# Side-chain swaps in a minibinder against Regulator of G-protein signaling 3

The target was vertebrate Regulator of G-protein signaling 3.

Target sequence: MEMFSRQQKQLLLLSFANVPSFLHRPTPEEALKWGDSLEKLLLHKYGLAAFRAFLRTEFSEENLEFWLACEEFKKIKSQSKMVSKAKKIFAEYIAIQSCKEVNLDSYTREHTKENLQNITRSCFDLAQKRIYGLMEKDSYPRFLRSDLYLDIINQKKGSSPL

Starting binder: GESEDELLEELRFDFNNKAQYLRKLFDKLRVAREAGDEATAAQALDVIDRVFGDTARIQEEHLKREGFAQAIMRELEERMARV

Structure prediction before any mutation:
Amino acid sequence: MEMFSRQQKQLLLLSFANVPSFLHRPTPEEALKWGDSLEKLLLHKYGLAAFRAFLRTEFSEENLEFWLACEEFKKIKSQSKMVSKAKKIFAEYIAIQSCKEVNLDSYTREHTKENLQNITRSCFDLAQKRIYGLMEKDSYPRFLRSDLYLDIINQKKGSSPL
Amino acid sequence: GESEDELLEELRFDFNNKAQYLRKLFDKLRVAREAGDEATAAQALDVIDRVFGDTARIQEEHLKREGFAQAIMRELEERMARV
């Protein structure tokens, strides 16, 4: 019991180490709204940081990192910078055996590869939608049941250093 | 008809993704044990248990409507859990 509890405490502390201490702690009312949708969770700065920490404990942080990279990609104005960024995103997240490979079906992976022949703002839209759906169906419901989220909405000071 | 084919394809996609995720978790467990990293091994086992248990509970209300596809997903998830 104590050894298991010590290991759990250590992993939780590592997860919280990635939530910046300067972010304003949400009220329980703010955090409850994250339960309405994944979109509301990801639009809140503290919520995003909390979800990132949760995904790290589940070895699936690359899903969020990819989704965020696609959001930033769509904001790029310069075509040359867009081409450069698209190639980096593909090599990092989509290429088979890449270091942060996200889990895509072969059709979506090939479709995205073909889009690199003529890069547009929409070239990752299918892959991004697939990964968002994975988080929405799987990790997001588990986040809402996690001690991390439940401690925030219950205002337990002894449960979270943040 | 078309909605049944769309549902089956969606379930096949979801199953493949969960299977790949579980395979990744088992790989992390194997690597952690080889390195003597007991903390990572314990975390990987914890995630495997939570992902499998949650899948069974979440799909409970849809069993009859999705009987064929559900049976396939459950069987493959059970095979992944034995790895």

All structures and outcomes described here are computed predictions that have not been verified by measurement.

## Trial 1: F13Y, Y21R, A44L and I72V

After the swaps F13Y, Y21R, A44L and I72V, predicted binding improved over the starting design. On binder helix 1, R21 kept the tyrosine's hydrogen bond to the backbone of target E58 and added a salt bridge to target D138, despite lying near the target's positive R142. Y13 still rested against target D105 but lost target R130. On helix 2, L44 offered target F59 a larger nonpolar side chain, while position 72, on helix 3, stayed outside the interface.

The binder also shifted, and its K24 traded a hydrogen bond to the backbone of target F59 for one to that of target E101. No single swap could be credited. All four passed into the parent, meaning the best design so far.

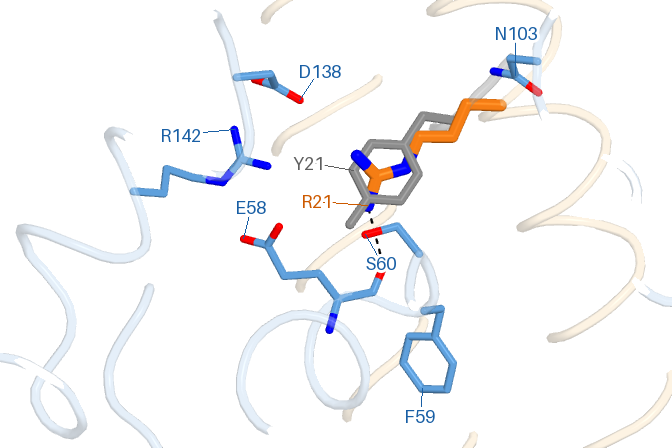
Y21R, with the old side chain in gray, the new one in orange, and target residues including E58, D138 and R142 in blue. Each close-up shows one of several predicted models, with close polar atoms joined by dashes; the text goes by what most predictions agree on, which may be fewer bonds.

## Trial 2: L44E

Predicted binding by the L44E variant trailed far behind that of the parent. Leucine had lain against target F59, and with glutamate the binder could not be placed reliably. The likely reason was the cost of stripping water from a carboxylate to set it against an aromatic ring. L44 was retained.

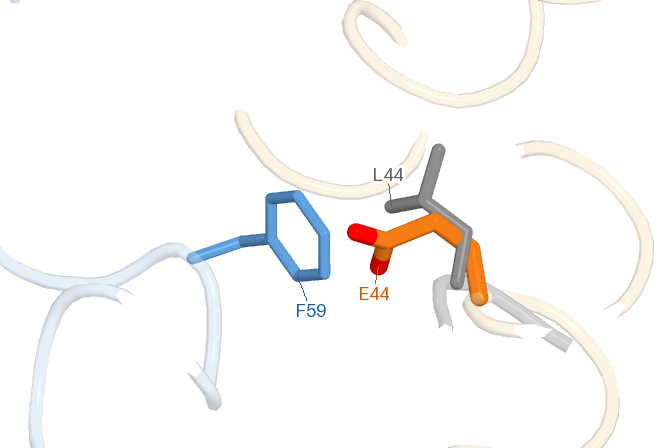
L44E beside target F59, with the variant laid onto the parent's pose.

## Trial 3: Q20A

Modelled binding strength for the Q20A variant was lower than for the parent. Glutamine, on helix 1, had packed against target N103, which the short alanine only grazed. Binder N17 also lost its backbone hydrogen bond with that residue, and Y13 lost target D105. Q20 apparently helped seat the helix along this target loop, and it was kept.

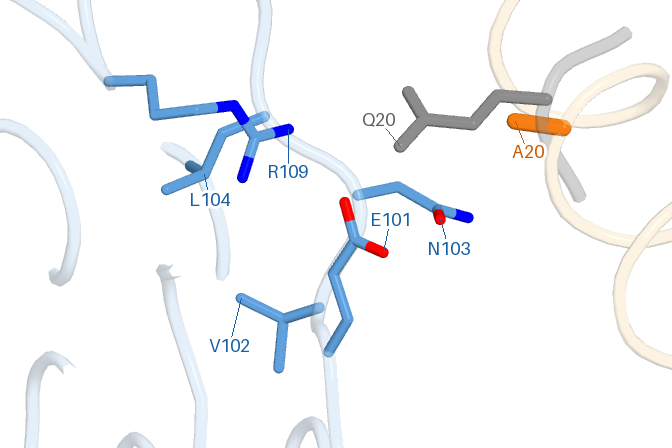
Q20A with target residues E101 to L104 and R109.

## Trial 4: D46L

For the D46L variant, the computed strength of binding grew. Neither residue at this helix 2 position made a lasting contact with the target, so the benefit was probably indirect. Binder Q43 regained a hydrogen bond to the backbone of target T57, lost in the first trial, while R21 gave up its salt bridge to target D138. Leucine favors a helix more than aspartate does and may have steadied this segment. D46L joined the parent.

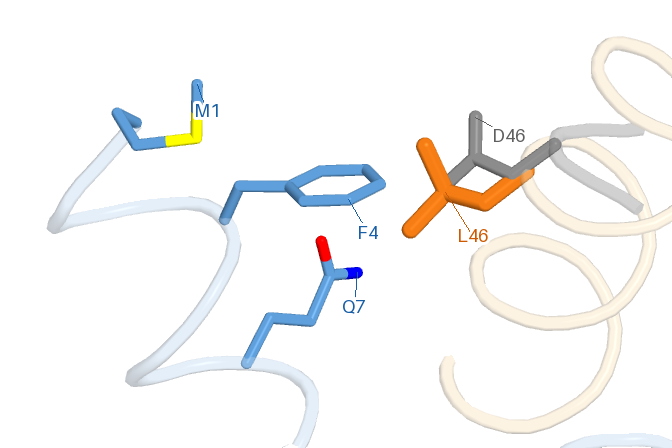
D46L with target residues M1, F4 and Q7.

## Trial 5: Q20A and R50K

Combining Q20A with R50K led to a large loss of predicted affinity. On helix 2, R50 had formed a salt bridge with target E58 and packed against target R142. Lysine kept the charge but held neither contact, perhaps for want of arginine's reach and flat guanidinium group. The binder shifted, and A20 only brushed target N103. Q20A alone had cost an earlier parent less, which suggested that R50K added to the damage. Neither was kept.

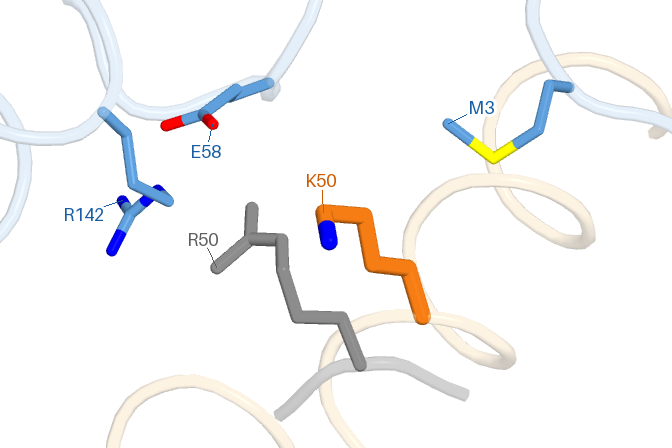
R50K with target residues M3, E58 and R142.

## Trial 6: N17A, K18G, Q20K and R50Q

Once the binder acquired N17A, K18G, Q20K and R50Q, the complex was predicted to be much less stable. No dependable arrangement emerged. In the parent, N17 had touched target N103 and L134, and R50 had paired with target E58, whereas K18 and Q20 made only glancing contacts. Losing the arginine's charge or putting flexible glycine into helix 1 could each have hurt. The set was discarded.

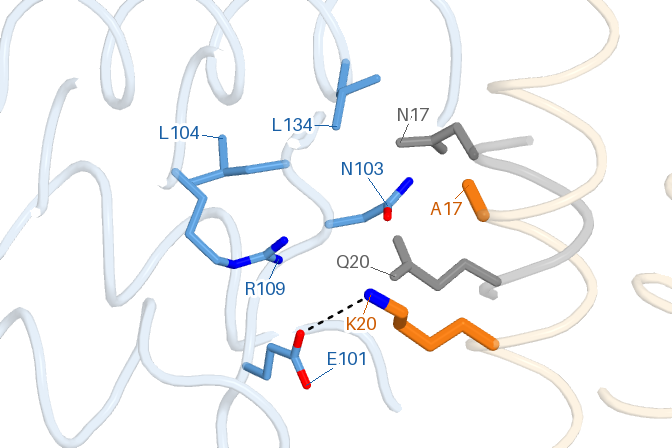
Q20K and N17A with target residues including N103, L104 and L134.

## Trial 7: K24R and Q43M

After K24R and Q43M, predicted binding fell sharply, and the parent stood. Both original side chains had hydrogen-bonded to the target backbone, K24 at target E101 and Q43 at target T57. Methionine cannot replace an amide in such a bond, and arginine presents its donors differently from lysine. With no trustworthy model of the new complex, either explanation remained possible.

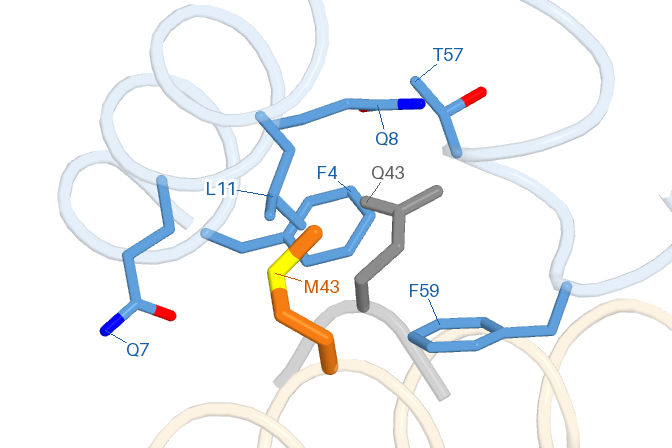
Q43M with target residues including T57 and F59.

## Trial 8: Q20M

Computed binding by the Q20M variant fell short of the parent's. Methionine packed against target N103, which glutamine touched only lightly in this parent, and binder E10 gained a salt bridge to target K137. These added contacts did not explain the loss. Together with the alanine result, it hinted that a polar amide suited this loop better than a nonpolar group. Q20 stayed.

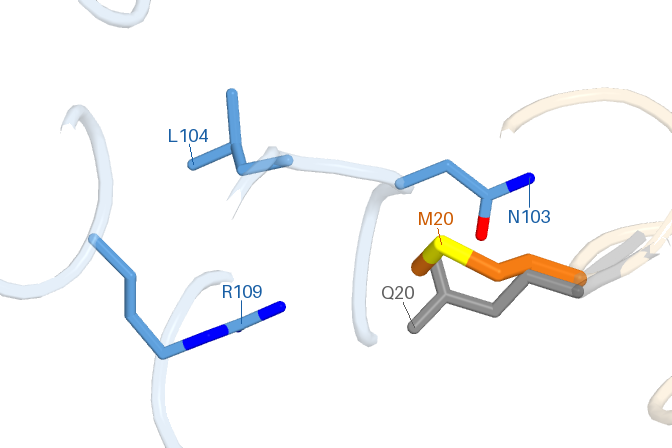
Q20M with target residues N103, L104 and R109.

## Trial 9: Q43E and L46F

Expected binding strength for the variant with Q43E and L46F was far lower than for the parent, and its position on the target was uncertain. Glutamate matches glutamine in shape, but it cannot donate a hydrogen bond to the backbone of target T57 and would bring charge beside target F59. L46 had no stable target contact, although an effect of the bulkier ring could not be excluded. Both swaps were dropped.

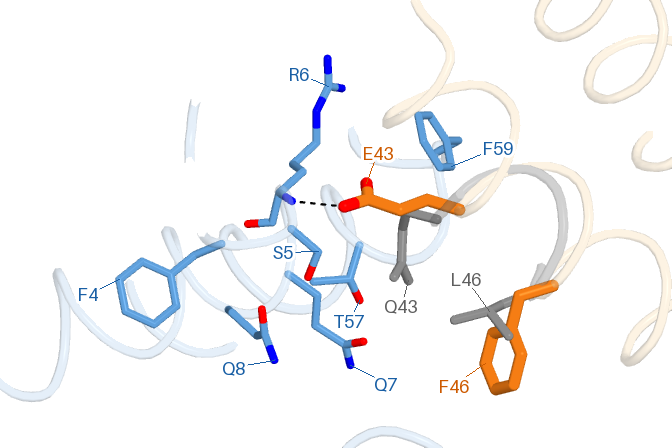
Q43E and L46F with target residues including F4, T57 and F59.

## Trial 10: R21L, L44N, L46Y and V47L

For the variant carrying R21L, L44N, L46Y and V47L, predicted binding strength shrank greatly, and no clear binding mode remained. Leucine's side chain could not reproduce the hydrogen bond from R21 to the backbone of target E58. Binder L44 and V47 had both pressed on target F59, so making one polar and enlarging the other may have spoiled that fit. The parent was unchanged.

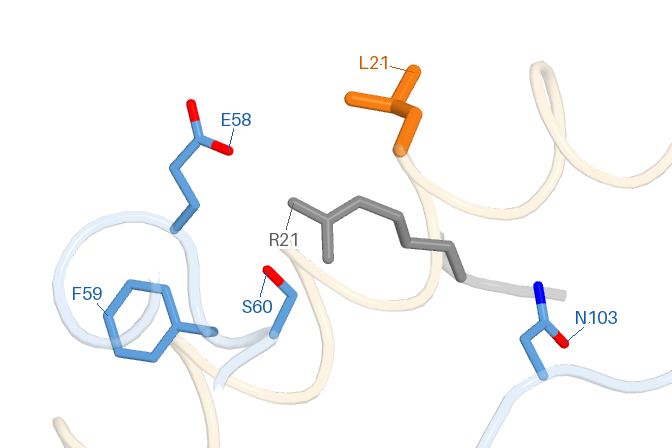
R21L laid onto the parent's pose, with target residues E58, F59, S60 and N103.

## Trial 11: A42L and Q43I

The pair A42L and Q43I brought a steep loss of predicted affinity and left the docking unresolved. A42 had made no regular contact, whereas Q43 had engaged target T57 and F59. Isoleucine, branched near the backbone and lacking a polar tip, was plausibly a poor substitute, though it was not tested alone. Neither swap went forward.

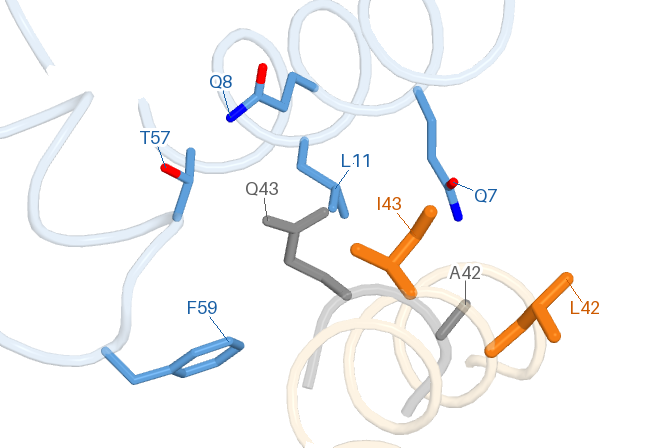
Q43I and A42L laid onto the parent's pose, with target residues including T57 and F59.

## Trial 12: Q20Y, K28R, Q43E and L44I

With Q20Y, K28R, Q43E and L44I in the binder, the modelled complex was far less stable. Y20 gained hydrogen bonds to target E62 and the backbone of target E101. R28, also on helix 1, formed a salt bridge with target E62. E43 and I44 still touched target F59.

However, the binder moved, losing the backbone hydrogen bonds that had linked its positions 43, 21 and 17 to target T57, E58 and N103, respectively. The new contacts apparently could not compensate, and the variant was set aside.

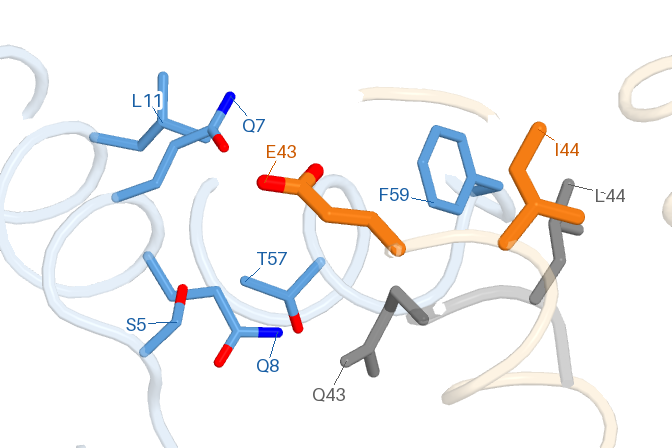
Q43E and L44I with target residues including T57 and F59.

## Trial 13: E4P

After E4P, computed binding was greatly reduced. Neither residue, near the start of helix 1, held a target contact. The only new feature, binder D54 approaching the likewise negative target D138, hardly explained so large a loss. Proline may have disturbed the helix by constraining its backbone. E4 was retained.

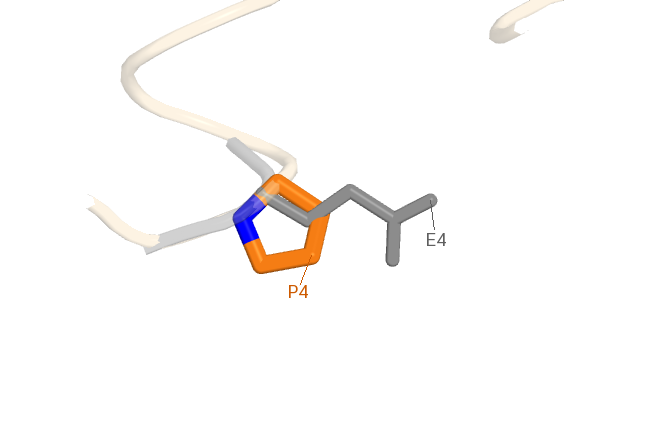
E4P, with no target residue close enough to be drawn.

## Trial 14: N17D, L25F, L44R and L46F

Predicted binding by the variant with N17D, L25F, L44R and L46F lagged far behind the parent's, with no convincing placement on the target. The swaps would put charges beside two nonpolar target residues, D17 near target L134 and R44 near target F59. Enlarging binder L25 might also have crowded that ring. These effects could not be separated, and all four swaps were rejected.

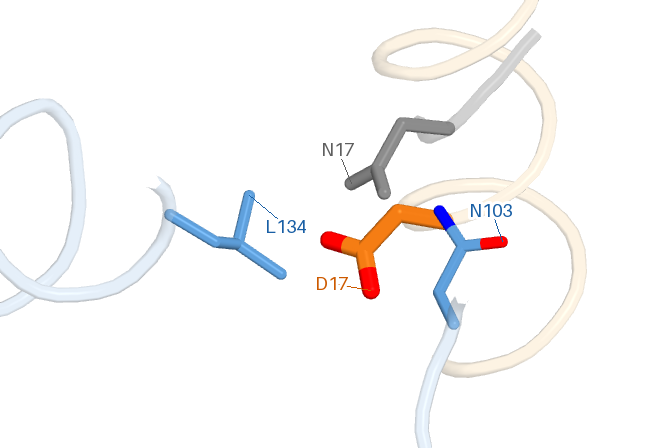
N17D with target residues N103 and L134.

## Trial 15: Q43Y and L46M

Modelled binding strength with Q43Y and L46M was much lower than for the parent, and the binder found no well-defined seat. Tyrosine's rigid ring may have been unable to bond to target T57 while fitting against target F59, as glutamine had. A contribution from L46M remained possible, and neither swap was adopted.

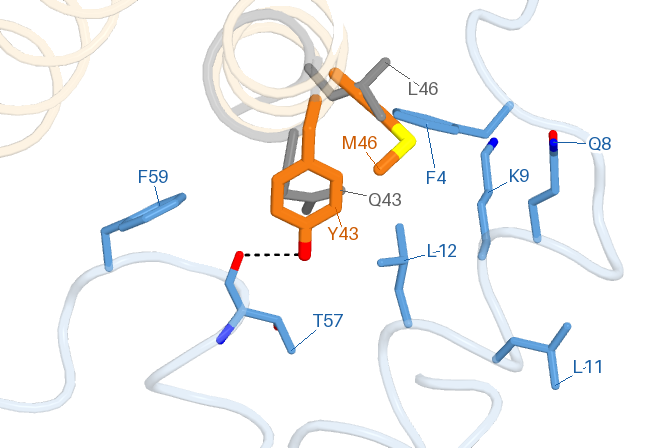
Q43Y and L46M with target residues including L11, T57 and F59.

## Trial 16: L46M and R50F

For the variant combining L46M and R50F, the expected strength of binding dropped steeply. F50 still packed against target R142 but could not form the salt bridge to target E58, and M46 made no persistent contact. Binder R21 recovered its salt bridge to target D138, although binder D54 also drew near that acid. Packing alone seemed insufficient at position 50, and the parent stood.

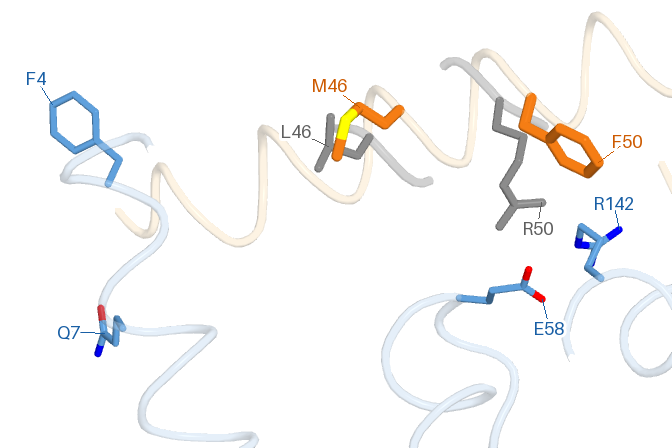
R50F and L46M with target residues F4, Q7, E58 and R142.

## Trial 17: N17I and R65N

The pair N17I and R65N produced a gain in predicted affinity. I17 gave up the backbone hydrogen bond with target N103 but packed against target N103, L104 and L134, a fitting role for a nonpolar side chain near two leucines. Binder Q20 and R21 gained hydrogen bonds to the backbones of target L104 and F59, respectively, and K24 gained a salt bridge to target E101.

Position 65, in a binder loop, stayed out of the interface. N17I was thus the likelier cause, though it was not isolated. Both swaps entered the parent.

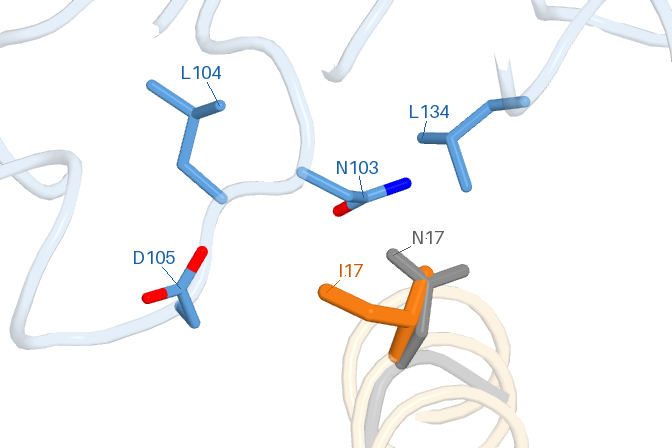
N17I with target residues N103, L104, D105 and L134.

## Trial 18: L25Q and L45I

When the binder acquired L25Q and L45I, the complex was predicted to be far less stable, and its geometry became uncertain. L25 had only skimmed target F59, and L45 had no firm target contact, so the contacts explained little. A polar residue on helix 1 or altered branching on helix 2 may have upset the binder's own packing. Both leucines were kept.

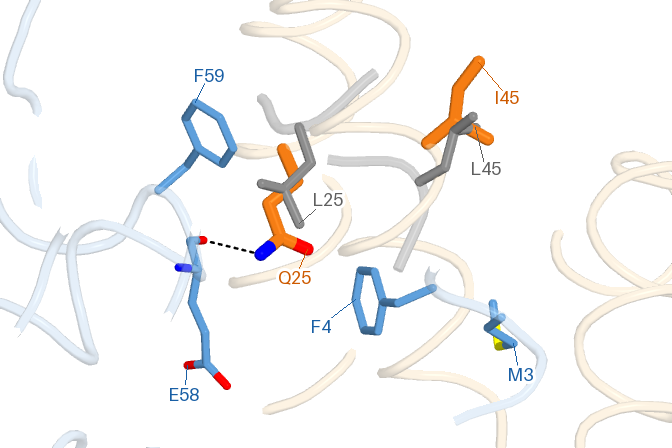
L25Q and L45I with target residues M3, F4, E58 and F59.

## The resulting design

The best design came from trial 17 and carried F13Y, N17I, Y21R, A44L, D46L, R65N and I72V. It was predicted to bind far better than the starting binder, through a confidently modelled interface.

Final binder: GESEDELLEELRYDFNIKAQRLRKLFDKLRVAREAGDEATAAQLLLVIDRVFGDTARIQEEHLKNEGFAQAVMRELEERMARV

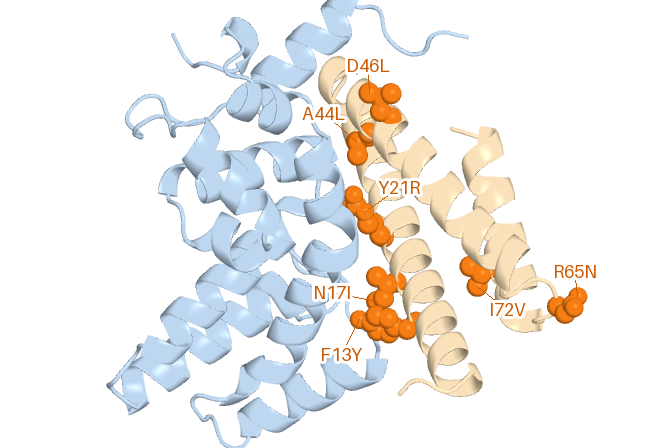
The final complex, with the target in pale blue, the binder in pale orange and side chains that differ from the start as orange spheres.

## What the predictions favored

Around target F59, the predictions favored uncharged packing from binder T40, Q43, L44 and V47. Leucine suited position 44, where glutamate alone caused a large predicted loss. Glutamine at 43 also bonded to the backbone of target T57, and every variant replacing it fared much worse, though always alongside other swaps. Two arginines held target E58, R21 through the target's backbone and R50 through a salt bridge.

Along the target loop from E101 to D105, the favored binder offered aromatic Y13, nonpolar I17, the amide of Q20 and positive K24. Outside the direct contacts, leucine was preferred to aspartate at binder position 46.

The predictions argued against charge at binder position 44, alanine or methionine at 20, and proline at 4. Less directly, they discouraged replacing Q43 or R50, or altering L25 and L45 together. Extra contacts did not guarantee better predicted binding, particularly when they came at the expense of existing backbone hydrogen bonds.